Side-chain substitutions in a minibinder against an ATP-binding protein

The target was an ATP-binding protein, or possibly one domain of it.

Target sequence: MDARRARAHEYLAEELDAYAHWYVAPASSSGGHFLTLTLFAECGNAARAARGQTAEFLRGAGADDVVDDARLIVSELVGNVVNHAVPEPSLSRPDGSRRIDVEFKMWPKWLFIGVADEDSTPPLLPLGDTFSPDLLGPLSEAVLPDSGRGLLIVQRLAAAVWWTPKDGGGKTVWCRLDLDGASGGASS

Starting binder sequence: MSIFDKAAILYAGKSEELQDDIEFLKGNYDALKALGDINKDETERLRSELEDMLIEIIEDKDS

Predicted structure:
Amino acid sequence: MDARRARAHEYLAEELDAYAHWYVAPASSSGGHFLTLTLFAECGNAARAARGQTAEFLRGAGADDVVDDARLIVSELVGNVVNHAVPEPSLSRPDGSRRIDVEFKMWPKWLFIGVADEDSTPPLLPLGDTFSPDLLGPLSEAVLPDSGRGLLIVQRLAAAVWWTPKDGGGKTVWCRLDLDGASGGASS
Amino acid sequence: MSIFDKAAILYAGKSEELQDDIEFLKGNYDALKALGDINKDETERLRSELEDMLIEIIEDKDS
Repeated sequence: MDARRARAHEYLAEELDAYAHWYVAPASSSGGHFLTLTLFAECGNAARAARGQTAEFLRGAGADDVVDDARLIVSELVGNVVNHAVPEPSLSRPDGSRRIDVEFKMWPKWLFIGVADEDSTPPLLPLGDTFSPDLLGPLSEAVLPDSGRGLLIVQRLAAAVWWTPKDGGGKTVWCRLDLDGASGGASS
Repeated sequence: MSIFDKAAILYAGKSEELQDDIEFLKGNYDALKALGDINKDETERLRSELEDMLIEIIEDKDS
């Protein structure tokens, strides 16, 4: 009895150590159309974990043809948070951790990917969508900061990219991918 | 006022999944309106695309 308890405690400690680096909390509706991941930027494997969960979700949902693009998009968006996000003071934690939420919402024709952070600074979207007012002229690739270069890659892969502010601080950067069924080959 | 507001009223109590879809798309639609002065042409294009998605989702659920 005590040996079983000690072994269970070691398994739980190993599981908690894995969760100390990153956390995945999958959520699905009755149709299996969405997934939400919670990660922490200080986890050394955050982007890799997010890519792995992206592939698992999309393959399980029958969207194999967008897996590679979605993995790259998730890698760039999560990497931007890890490398650049500065949380609002009201969202700062004593241990300095920064929360990242990755959300997938899927329909037969569309996939939405959202990456939320705790930094309310508007993202640089160099090819359009939601820029700050252009009082100084358009941005070019040659002058983009590192965070804007990742978003340029995302904008070239996705059908649409935008962002929304979050109540209480922070933002979500959204991408839409069009699934093969959107080409009009789907049966009715 | 918006087609999302109308859809939320018309389809209230029809399906929890449809209500969740309407609320998700409406949240993005309304947030883009609040940001519309930043890049008006792209914001309006995205909002129009969200409207088209709503219509197709509703038509697909009704078939």

All structures and outcomes described here are computed predictions, with no binding measurements behind them.

The starting binder served as the baseline, meaning the best design so far, against which a substitution was judged. The first design introduced E56F in binder helix 3, where the glutamate lay against target K109 and W110 and formed a salt bridge with the lysine. It ranked about the same and was not kept. Phenylalanine touched both residues, so nonpolar packing may have made up for the lost charge pair.

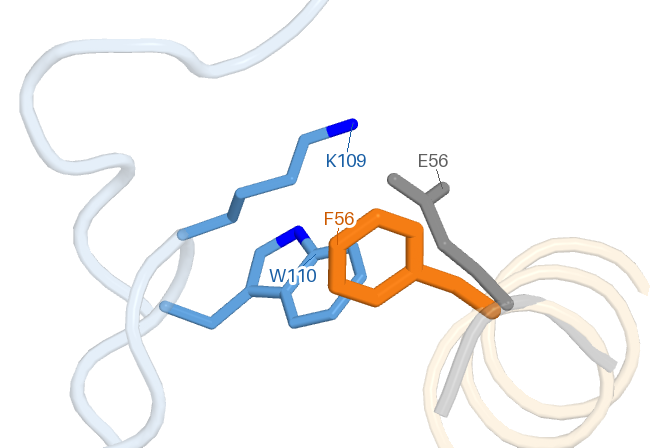
E56F beside target K109 and W110, with the old side chain in gray, the new one in orange and target residues in blue. Only one of the repeated predictions is pictured each time, with dashes for its possible hydrogen bonds; the text follows the consensus of the predictions, so the two can differ.

E42N removed a helix 3 negative charge that rested against target D129, itself negative. The ranking hardly moved, and the baseline stood. Asparagine still touched D129, which suggests that relieving the repulsion was not enough in this setting.

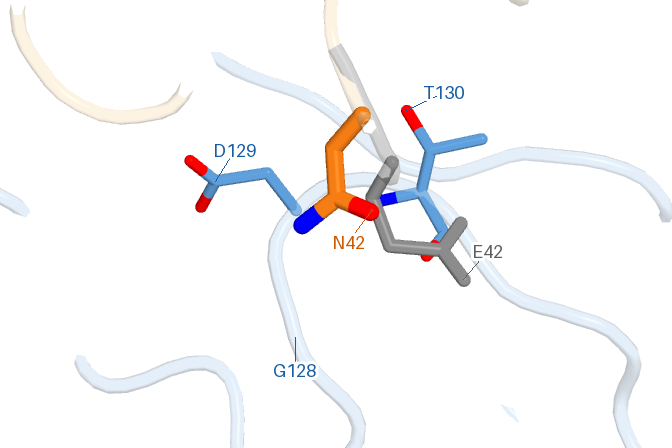
E42N with target G128, D129 and T130.

M53W enlarged a helix 3 side chain nestled against target W107, W110 and F112. This design ranked far worse and was dropped. The binder could no longer be placed reliably on the target, perhaps because a rigid indole did not fit where flexible methionine had.

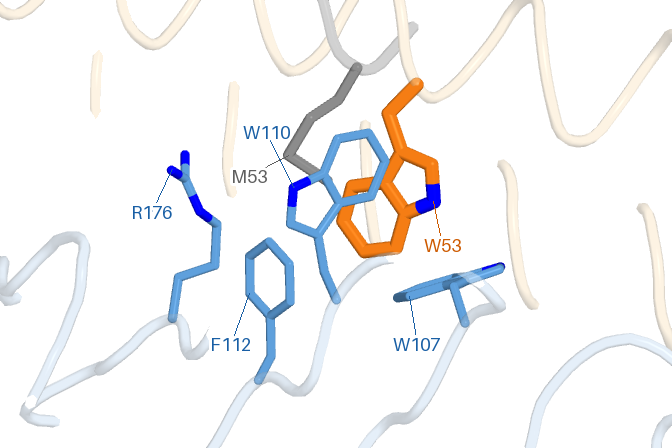
M53W with target W107, W110, F112 and R176.

T43N changed a helix 3 threonine that had no lasting contact with the target. The modelled interaction got stronger, and this design became the baseline. Asparagine made no consistent contact either, so direct contacts do not explain the gain.

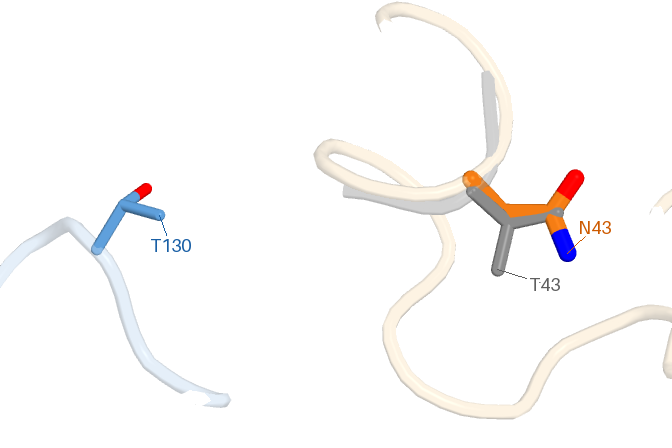
T43N near target T130.

N39D put a negative charge on a binder loop residue that, in this baseline, lay against target G128. The substitution was predicted to be harmless but was not adopted. Aspartate only grazed target L127, suggesting that little depended on the original loop contact.

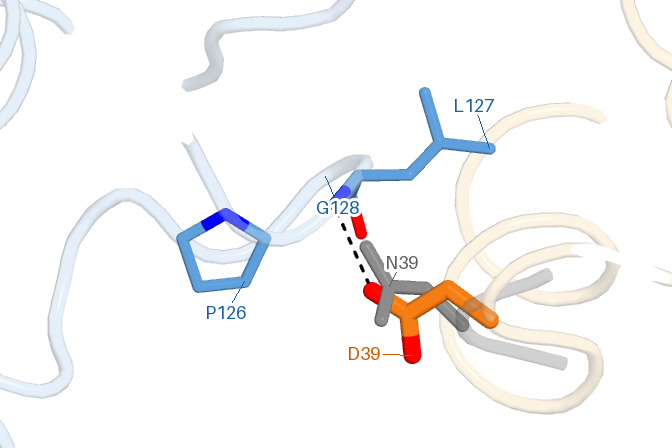
N39D with target P126, L127 and G128.

E49R reversed the charge of a helix 3 residue that formed a salt bridge with target R176. The design ranked worse, so glutamate stayed. The new arginine put positive charge near R176, and binder L25 lost its contact with target F112. Either change may have contributed.

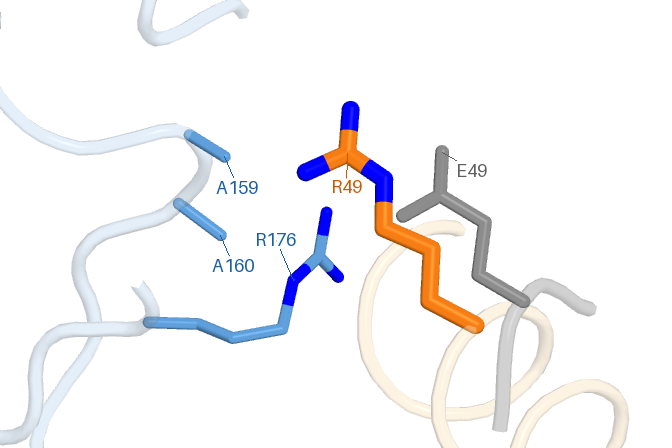
E49R with target A159, A160 and R176.

L46V shortened a helix 3 side chain that leaned on target W162. It was predicted to be helpful and joined T43N in the baseline. Valine still met W162, while binder L32 gained a contact with target T164. The smaller residue may have let the helices settle more comfortably against that strand.

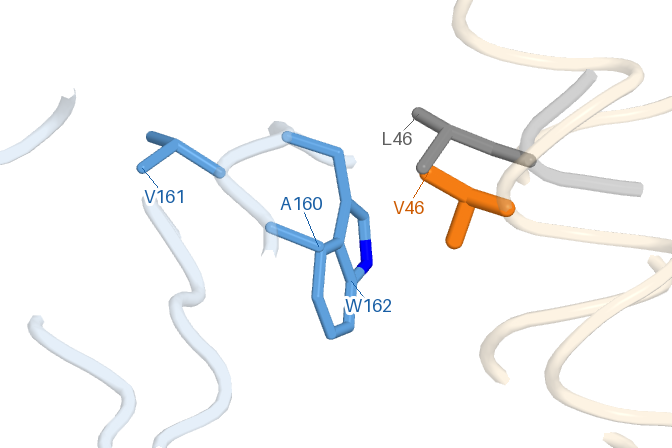
L46V with target A160, V161 and W162.

E42N was then tried on this baseline, where the glutamate only brushed target V161. This time the design ranked better, and the substitution was carried forward. The binder shifted, and its N42 lay against target D129, made a backbone hydrogen bond with it, and hydrogen-bonded to the backbone of V161. Binder N39 also gained a hydrogen bond to target W163, although binder L32 left target T164. The intervening substitutions had probably made this arrangement accessible, showing how an outcome can depend on the surrounding sequence.

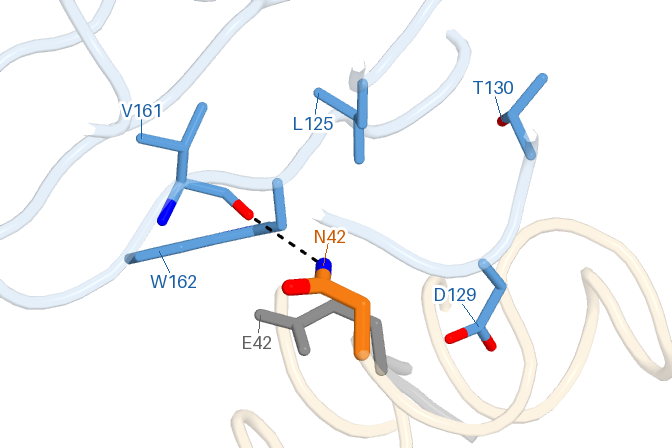
E42N with target L125, D129, T130, V161 and W162.

I58L swapped isomers at a helix 3 position with no persistent target contact. The ranking was essentially unchanged, and isoleucine was retained. Leucine also stayed out of the interface, the likely reason it mattered so little.

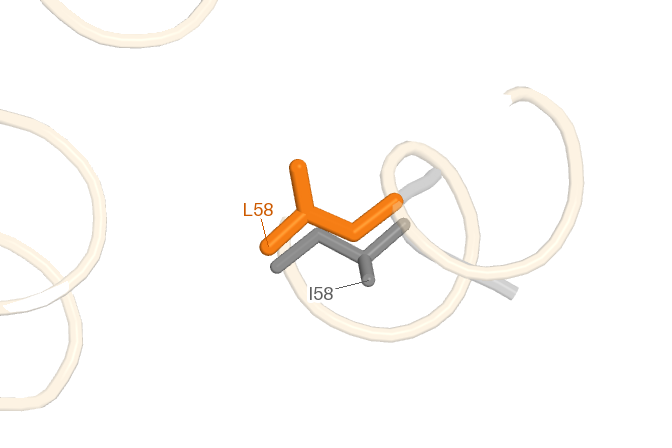
I58L, with no target residue close enough to be drawn.

M53I placed a branched side chain where the binder's methionine met target W107, W110 and F112. It ranked level with the baseline and was set aside. The binder moved, and isoleucine touched W110 and F112 but not W107. This site seemed to accept a hydrophobic residue of similar size, though not the bulk of tryptophan.

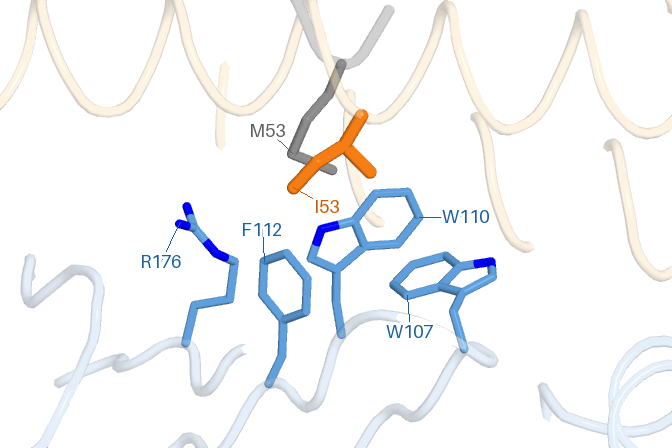
M53I with target W107, W110, F112 and R176.

K61F replaced a lysine near the end of helix 3 that made no regular contact with the target. A stronger modelled interaction followed, and F61 entered the baseline. Phenylalanine found no stable partner on the target either, leaving the improvement unexplained by contacts.

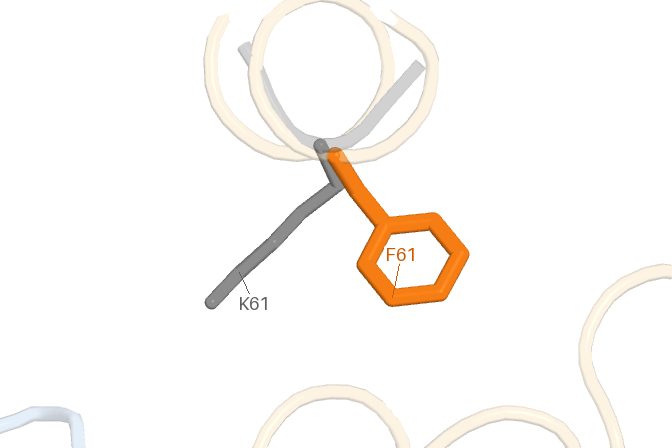
K61F, with no target residue near enough to show.

D41K reversed a helix 3 charge that sat against the like-charged target D129. The predicted effect was neutral, and aspartate remained. Lysine touched D129 and made a backbone hydrogen bond with it, but binder N42 lost its own backbone bond to that residue. Gain and loss may have cancelled.

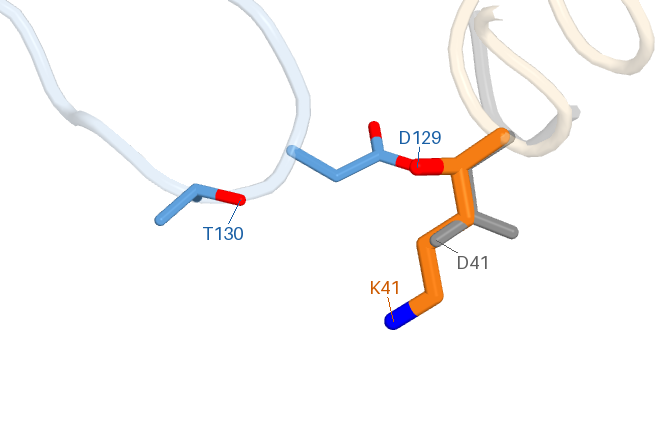
D41K with target D129 and T130.

E49K put a positive residue in place of the binder glutamate paired with target R176. This design ranked about the same and was not taken forward. Lysine lay along target A160 and R176 despite the like charge. Binder N39 gained contact with target L125, and binder N42 lost its backbone bond to target D129. The added packing may have offset the charge reversal in a way that arginine did not, although the two were tried on different baselines.

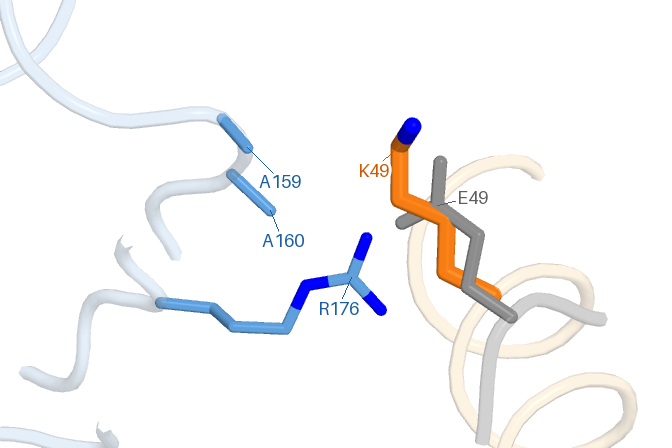
E49K with target A159, A160 and R176.

L32Y introduced an aromatic ring in helix 2, where leucine rested on target W162. The substitution was predicted to be very harmful and was discarded. Tyrosine still touched W162, so the contacts alone do not account for the drop. Its larger ring or polar hydroxyl may have been hard to accommodate.

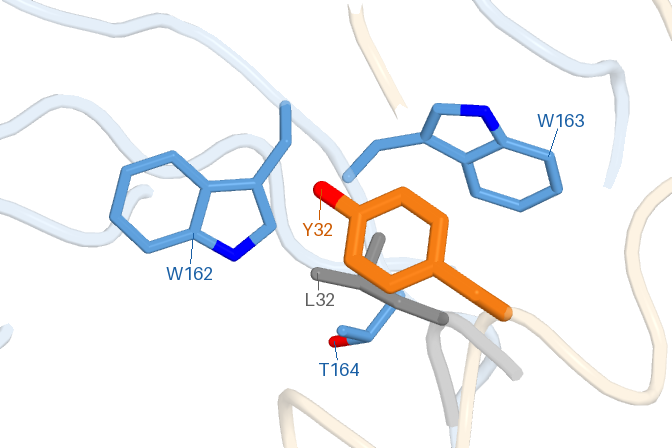
L32Y with target W162, W163 and T164.

N28Q lengthened a helix 2 side chain that touched and hydrogen-bonded to target W162 and W174. The modelled interaction held steady, and the baseline kept asparagine. Glutamine preserved both hydrogen bonds but lost the packing against W162, while binder D41 no longer rested on target D129. Keeping the amide probably preserved what mattered here.

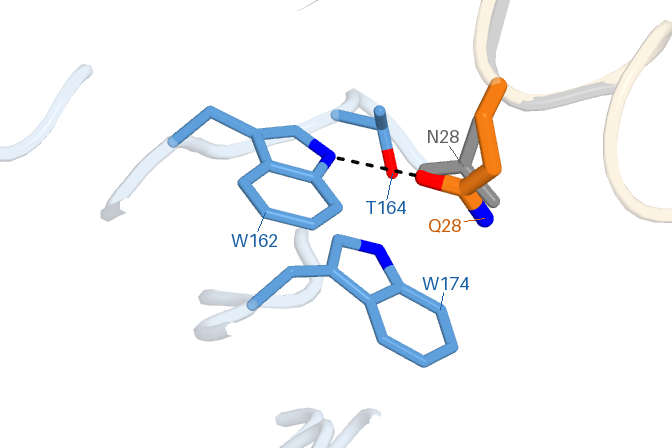
N28Q with target W162, T164 and W174.

F24M removed a helix 2 ring that sat among target K105, W107, F112 and W174. The design ranked neither better nor worse, so phenylalanine stayed. Methionine reached the same residues, though binder N42 lost its backbone bond to target D129. Hydrophobic coverage appeared to count for more than the ring itself.

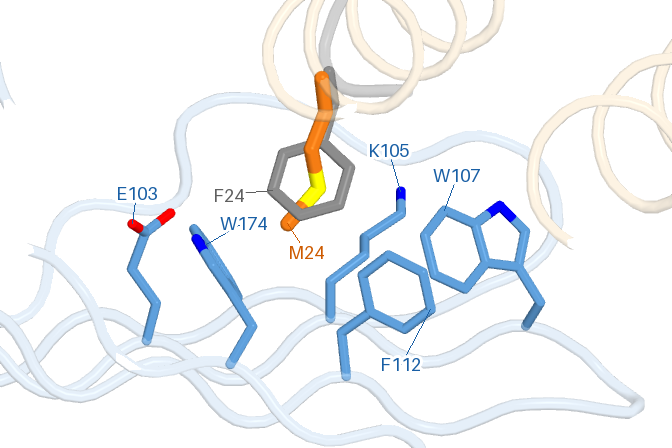
F24M with target E103, K105, W107, F112 and W174.

The best design overall combined E42N, T43N, L46V and K61F. It ranked far better than the start, and its interface was predicted with confidence.

Final binder sequence: MSIFDKAAILYAGKSEELQDDIEFLKGNYDALKALGDINKDNNERVRSELEDMLIEIIEDFDS

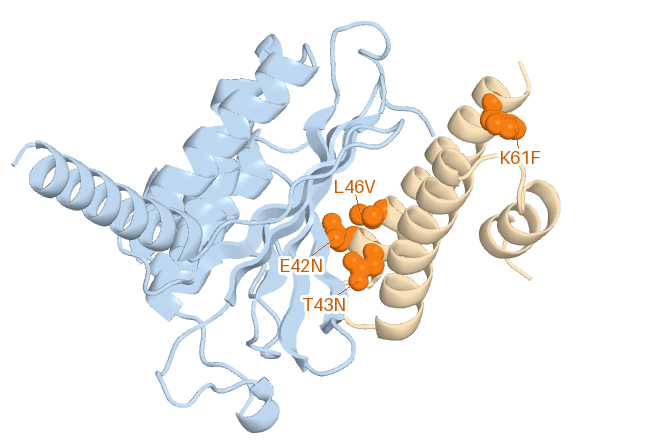
The final complex, with the target in pale blue, the binder in pale orange and side chains that differ from the start as orange spheres.

For this target, the predictions favored a binder whose helices 2 and 3 covered the aromatic surface of W107, W110, F112, W162 and W174. Binder F24, L25, L32, V46, L50, M53 and I57 supplied the hydrophobic packing, and size appeared to matter. Valine was preferred to leucine at 46, while methionine could serve at 24 and isoleucine at 53. At 28, either asparagine or glutamine provided an amide to hydrogen-bond with the target's tryptophans.

Around this patch, the favored design paired binder D21, E49 and E56 with target K105, R176 and K109, respectively, although the latter two pairs could each be given up without a clear cost. Asparagine was favored at binder position 42, bridging target D129 and V161, once N43 and V46 were present. Binder N43 and F61 were also preferred, despite lacking stable target contacts. The predictions argued against arginine at binder position 49 and, most strongly, against the bulky aromatics tyrosine at 32 and tryptophan at 53.